# Designing a minibinder against response regulator rcp1

A proline, set between a lysine and a pair of threonines, marks one edge of the binding site on response regulator rcp1 from Bacteroidota. Beside its loop runs a helix that displays aspartates, a leucine and a tyrosine. No binding was measured here, and every structure and effect comes from computational prediction.

Target sequence: MSDEIQILLIEDDQDDVDLFQYALQTNAVACELNVIMQGDEIAPYLATSPSQPDIIVMDLNLPLVHGRDVLKQIKATDHFRQVPVLVLTTSSANEDRDYCYAMGANEFITKPTTLAGFNSLMSAIVHLTGTGSR

Starting binder: SEQEKRDVEEIKEFVREMKKQLTPPNAFIQAALLVNLAKKLGFYRFARNVFFAAKNFPKTGDFEKLKRELDEAVEEFLRDMRSGKRGNRKRRR

Backbone model:
């Protein structure tokens, strides 16, 4: 395909998916986005994916399964354990943040409501994927 | 209802600041930030209306339409808040 960042987005809200995609495009982040909208689709993805994503971006509030369980599943899968996980969620609770880091998340970011927060999100994605020199 | 009043004031303050600085280059990002704020505060109908106002702007470049539709979304939101509606109820399917 290309040298684009391969992002797996786990997000159940189509509007948030579209906003995330457009935000990346408007900040010149070259990426290919694969979306899973339900947590019970993660195991099939991990088992059948032809390649690993460069980063997983996930929400905690998912239908049918708790995002904490999804994070645990990702980190329990050997060939995906080393893929960076950025939790992007509406929660700003310290409890959620502490839990996610304890389970192996690489970043915990509350969905930004300020430009500075948005810039931090973009910087985190670039940093975690190791593409900042390109 | 005191929390709701504070939440509505937070939206109003965001909108006031956004309108001072809204330009074609920043319009989509500003709208996206407002969508995120609205969802954080539980105003899901408002958030969806803001999203729909902005979603086609990157393709069309129609800044005047975006401004008009954002204004309409804000006016509907404020009308709903005076009538006791919080927009659509928070949905957790």
């Amino acid at each position: 395909m290309s040298d684009e960042i391969q992002i797996l987005l786990i997000e159940d809200d189509q509007d948030d998916v579209d906003l995330f995609q457009y935000a990346l495009q408007t900040n010149a982040v070259a990426c290919e986005l694969n979306v899973i909208m339900q947590g019970d689709e993660i195991a099939p993805y991990l088992a059948t994916s032809p390649s690993q994503p460069d980063i997983i971006v996930m929400d905690l509030n998912l239908p049918l399964v708790h995002g904490r369980d999804v994070l645990k599943q990702i980190k329990a899968t050997d060939h995906f354990r080393q893929v960076p996980v950025l939790v992007l969620t509406t929660s700003s609770a310290n409890e959620d943040r502490d839990y996610c880091y304890a389970m192996g998340a690489n970043e915990f970011i509350t969905k930004p409501t300020t430009l500075a927060g948005f810039n931090s999100l973009m910087s985190a994605i670039v940093h975690l994927t190791g593409t900042g020199s390109r | 209802s005191e929390q709701e009043k504070r939440d509505v004031e937070e939206i109003k303050e965001f909108v006031r600041e956004m309108k001072k600085q809204l330009t074609p280059p920043n319009a989509f990002i500003q709208a996206a930030l407002l969508v995120n704020l609205a969802k954080k505060l539980g105003f899901y109908r408002f958030a969806r209306n803001v999203f729909f106002a902005a979603k086609n702007f990157p393709k069309t470049g129609d800044f005047e339409k975006l401004k008009r539709e954002l204004d309409e979304a804000v006016e509907e939101f404020l009308r709903d808040m005076r009538s006791g509606k919080r927009g659509n109820r928070k949905r957790r399917r």

The binder meets the target with its second and third helices. Each variant is compared with the parent, the best design up to that point.

## L33->M and R92->L

Binder L33, in helix 2, lies along the target stretch from P112 to L115, while R92, in the tail, has no lasting partner. Together the substitutions are predicted to impair binding severely, leaving no reliable placement. The more flexible methionine may fit poorly, but the tail substitution could also contribute.

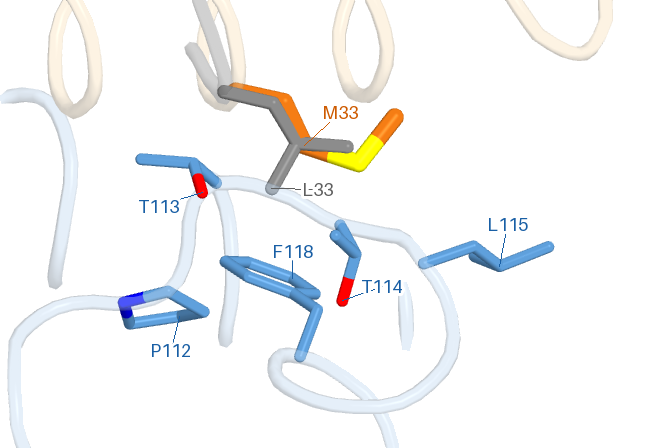
L33->M beside target P112 to L115 and F118, with the old side chain gray, the new one orange and target residues blue. In every panel, a dashed line is a polar contact in that particular model; only those that persist from model to model count as bonds in the text.

## L33->Q and F51->T

This variant again replaces L33, along with binder F51, which covers target D15, D18 and L19 from helix 3. A large loss of binding is predicted, and the complex becomes uncertain. Both sites gain polar groups and lose hydrophobic surface, so either could be responsible.

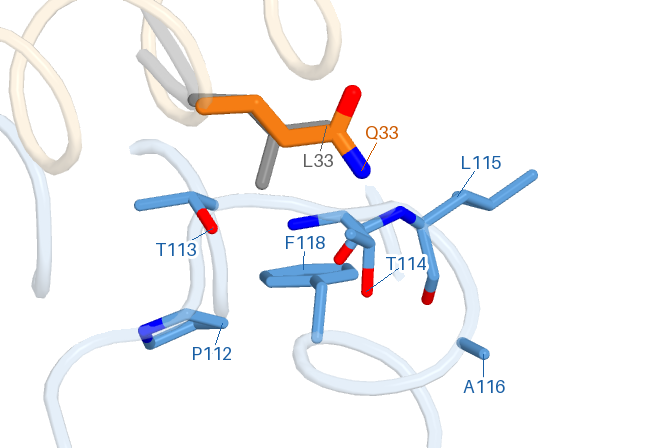
L33->Q near target P112 to A116 and F118, with the variant overlaid on the parent's pose.

## F28->M

Binder F28, early in helix 2, rests against target L19 and Y22. Methionine is predicted to impair binding, with no dependable arrangement of the chains. It keeps the hydrophobic character, so the loss probably concerns the flat, rigid ring.

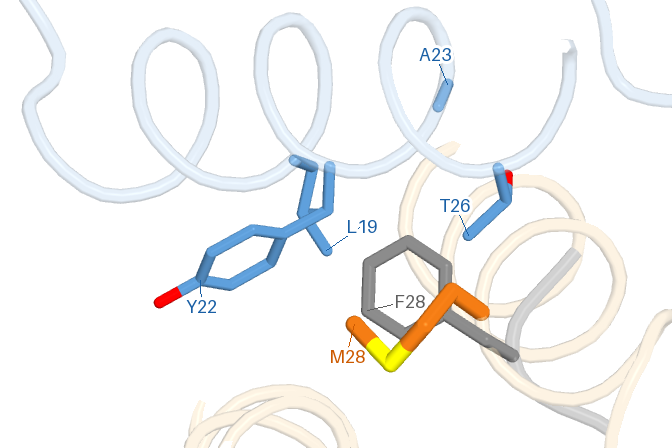
F28->M with target L19, Y22, A23 and T26.

## V35->F

Binder V35, midway along helix 2, touches only target L19. Phenylalanine here is predicted to impair binding greatly, and no convincing complex forms. This parent may lack room for another ring, since its F51 already occupies the surface around target L19.

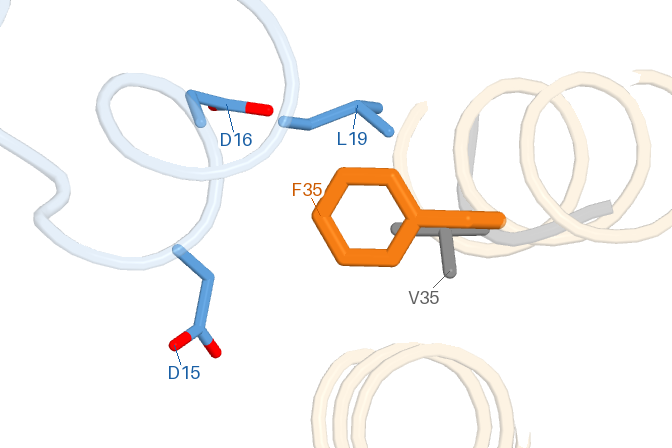
V35->F with target D15, D16 and L19.

## L37->H

Binder L37 has a single partner, target T113. With histidine, predicted binding falls sharply and the binder's position is unresolved. A polar ring may be awkward here, though one lost contact hardly explains so large an effect.

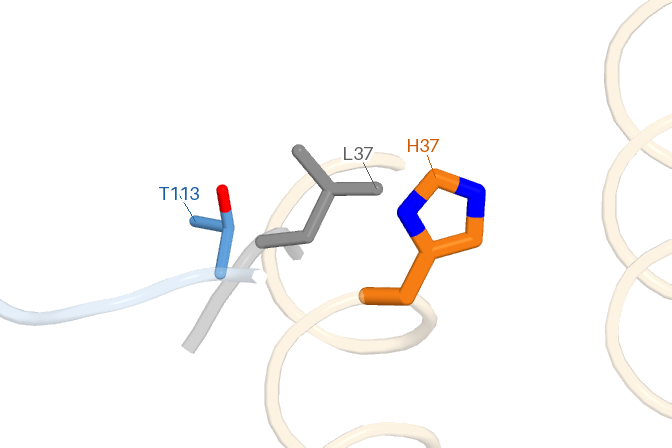
L37->H next to target T113.

## F51->E

Glutamate replaces the binder ring that lies over target D15, D18 and L19. The substitution is predicted to impair binding heavily. No trustworthy pose remains, and repulsion between the new carboxylate and the two aspartates is a likely cause.

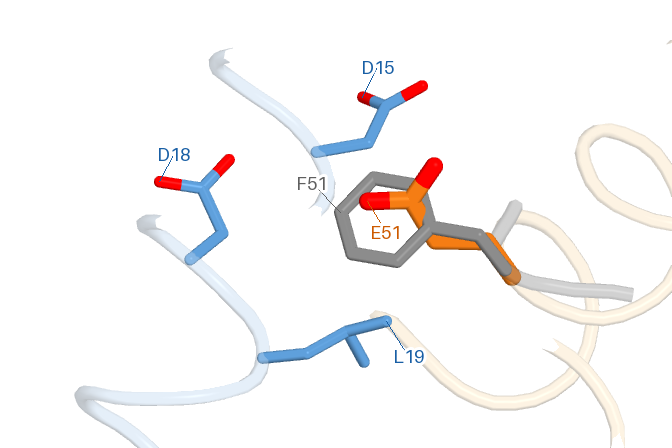
F51->E with target D15, D18 and L19.

## L33->F and K39->E

Binder L33, against the target's P112 loop, changes along with K39, which forms salt bridges to target D13 and D16. The pair is predicted to impair binding severely, again without a settled complex. Reversing a charge beside two aspartates is the obvious suspect, although the bulkier residue at 33 may share the blame.

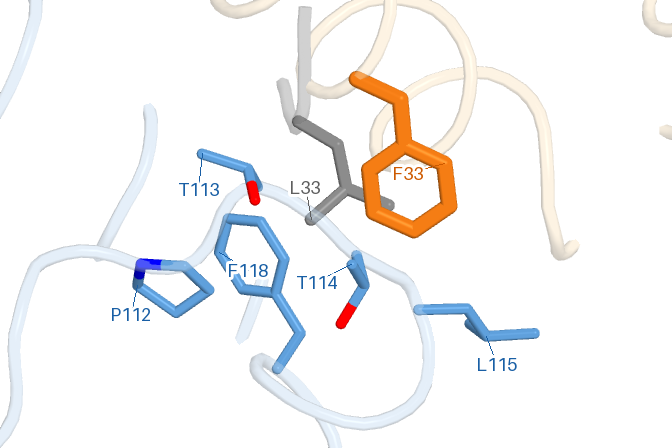
L33->F with target P112 to L115 and F118.

## A32->Y

Binder A32, in helix 2, only grazes target L19. Tyrosine is predicted to improve binding greatly, and this variant becomes the parent. The ring lies against target L19 and F118, and binder N36 gains a contact with target K111. The tyrosine probably fills a hydrophobic hollow that alanine leaves empty.

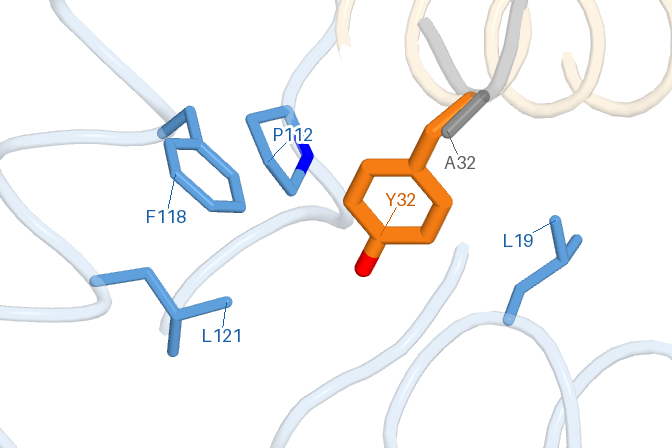
A32->Y among target L19, P112, F118 and L121.

## Y32->I and F51->K

The binder's Y32, against target L19 and F118, is replaced together with F51, over target D15, D18 and L19. Predicted binding drops steeply, and the docking becomes unreliable. Isoleucine may be too short to span the hollow. Lysine would seem to suit the aspartates, but its own effect cannot be separated.

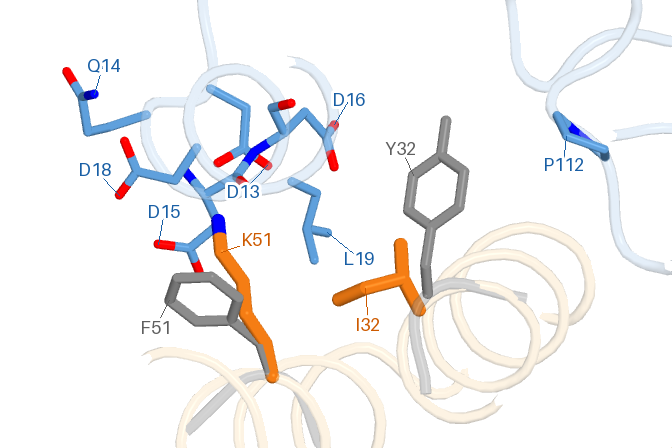
Y32->I and F51->K near target D13 to D16, D18, L19 and P112, with the variant overlaid on the parent's pose.

## F51->A

Alanine strips the ring from binder F51, which still contacts target D15, D18 and L19. This is predicted to improve binding, and the substitution is carried forward. A51 touches only target D15, but binder K55 now forms a salt bridge with that aspartate, while binder F28 reaches target A23 and binder I29 reaches target T26.

Removing bulk seems to let the helices settle differently. Small size alone may not suffice, since threonine belongs to an impaired variant, albeit one with a second substitution and no Y32.

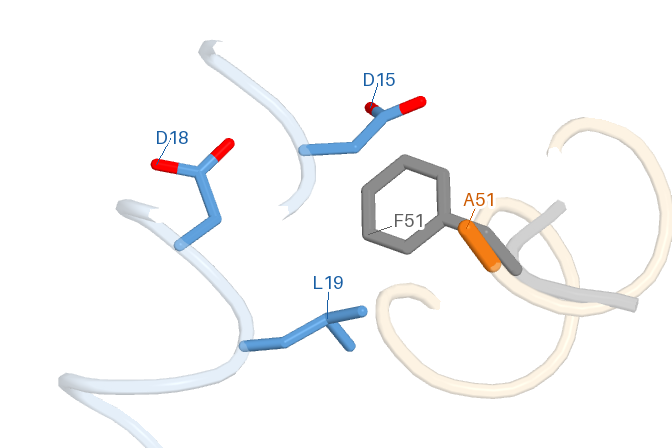
F51->A with target D15, D18 and L19.

## F28->L

In this parent, binder F28 contacts target L19, Y22 and A23. Leucine is predicted to impair binding badly, leaving no credible pose. Two aliphatic replacements have now fallen short in different parents, which suggests that the surface by target Y22 prefers an aromatic partner.

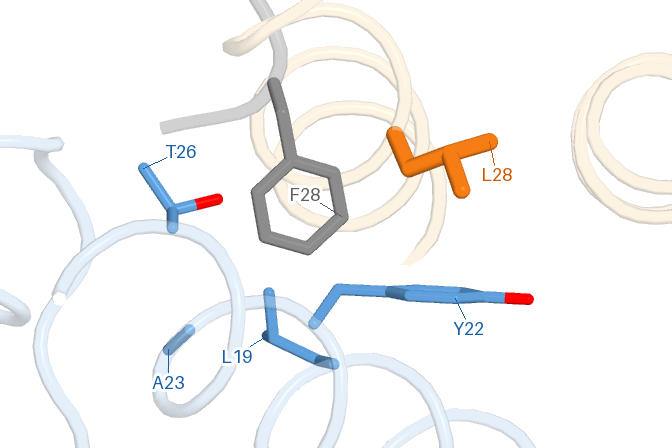
F28->L with target L19, Y22, A23 and T26.

## L37->T and R93->L

Binder L37 touches target T113, and the terminal R93 has no consistent contact. Predicted binding is essentially unchanged, so the parent stays. T37 still meets target T113, and L93 remains unengaged. Position 37 apparently accepts a compact polar residue, hinting that histidine's difficulty is one of shape.

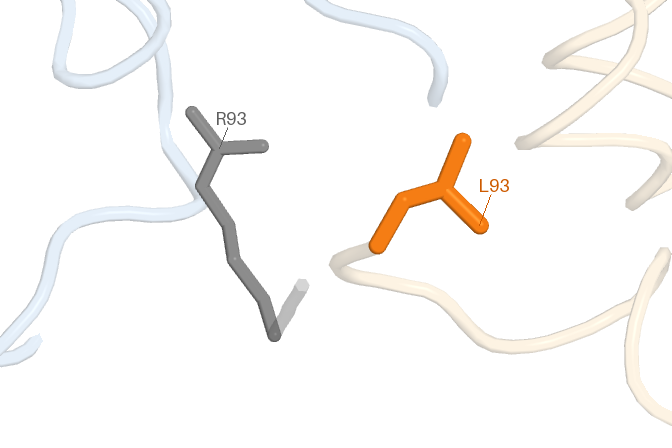
R93->L, with the parent overlaid on the variant's pose and no target residue near enough to draw.

## L33->V

Binder L33 now lies along target P112, T113 and T114. Valine leaves predicted binding about level and is not adopted. It keeps all three contacts while its neighbors shift: binder I29 and Q30 reach target L115, for example, and binder F28 and K55 lose target L19. A compact, branched hydrophobic residue seems sufficient.

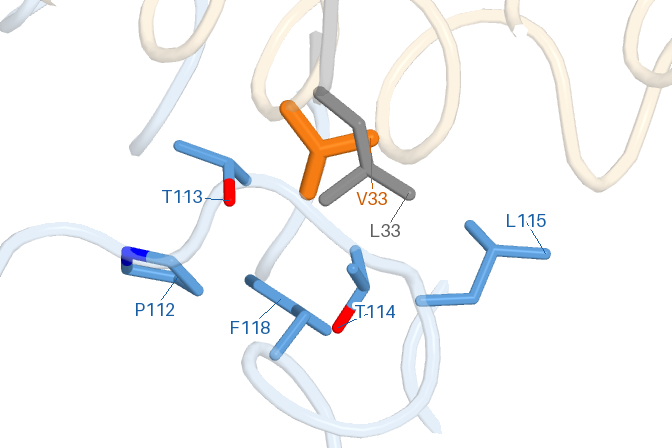
L33->V with target P112 to L115 and F118.

## V35->F and P58->K

Binder V35 touches target L19, and binder P58, in helix 3, touches target Y22. The pair is predicted to improve binding and gives the new parent. F35 spreads over target D15, D16 and L19, while K58 keeps the Y22 contact and hydrogen-bonds to target Q25. Binder Y32 adds target A23, although binder N36 loses some packing against target P112 and K55 leaves target L19.

V35->F alone is strongly unfavorable in the starting design, so context evidently matters. F51->A may have cleared room for the ring, and replacing proline may steady helix 3. Neither new substitution can be credited alone.

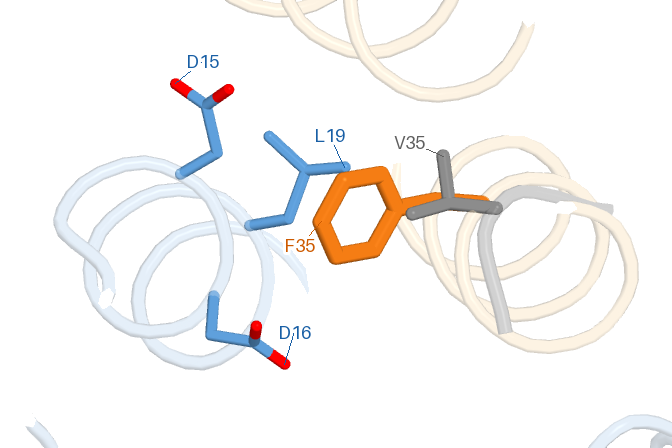
V35->F with target D15, D16 and L19.

## R93->Q

In the current parent, binder R93 forms a salt bridge with target D12 and lies against target N61, hydrogen-bonding to its backbone. Glutamine makes no appreciable difference to predicted binding, and the parent is retained. Q93 holds no stable contact, so the arginine's interactions probably add little.

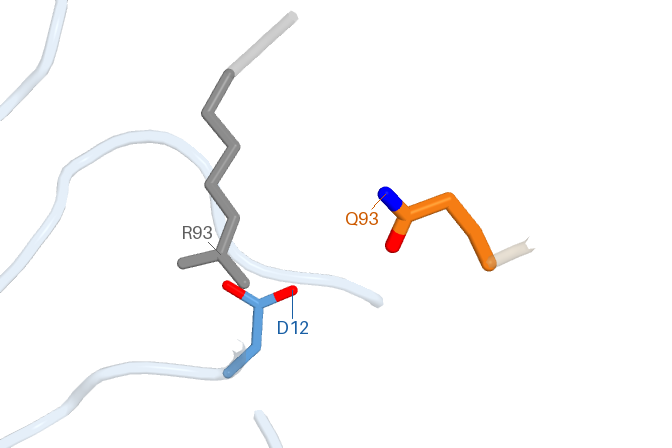
R93->Q near target D12, with the parent overlaid on the variant's pose.

## R93->N

Asparagine replaces the same binder arginine at target D12 and N61. Predicted binding again holds steady, and the parent stands. N93 touches target P63 instead, as might be expected of a mobile tail with no strong preference.

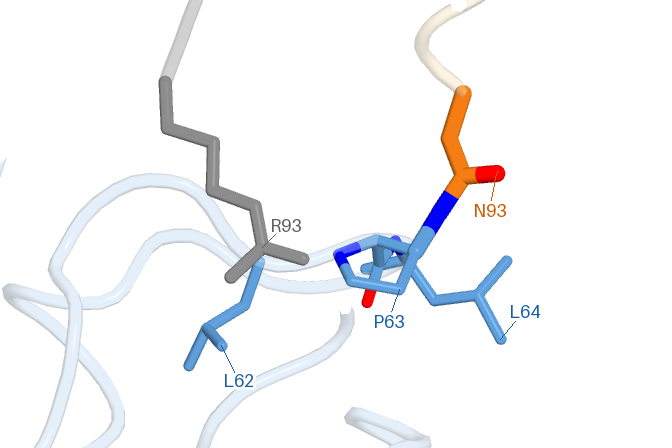
R93->N near target L62, P63 and L64, with the parent overlaid on the variant's pose.

## What the target wants

The best design carries A32->Y, V35->F, F51->A and P58->K. It is predicted to bind far better than the start, with a confidently modelled interface.

Final binder: SEQEKRDVEEIKEFVREMKKQLTPPNAFIQAYLLFNLAKKLGFYRFARNVAFAAKNFKKTGDFEKLKRELDEAVEEFLRDMRSGKRGNRKRRR

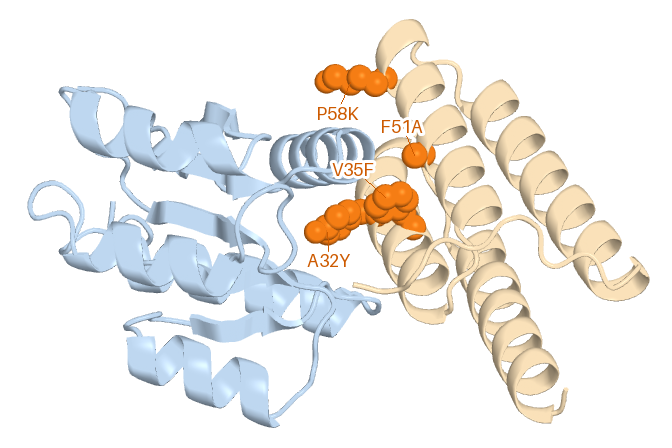
The final complex, with the target pale blue, the binder pale orange and side chains that differ from the start as orange spheres.

The predictions favor an aromatic core on binder helix 2. F28 meets target Y22, and Y32, the largest gain, sits among target L19, F20, A23, P112 and F118. F35 covers target D15, D16 and L19, but is favored only in a design that also has Y32, A51 and K58. Nearby, binder I29 rests on target A23 and F118, position 33 takes leucine or valine against the target's P112 loop, and position 37 accepts leucine or threonine.

Around this core, the modelled interface uses polar partners: binder N36 for the backbone of target P112, K39 for target D13 and D16, K55 for target D15 and D18, and K58 for target Q25. The predictions argue against acidic residues facing those aspartates, aliphatic replacements at 28, histidine at 37, and probably rings at both 35 and 51. The binder's last residue appears to matter little, however attractive its contacts look.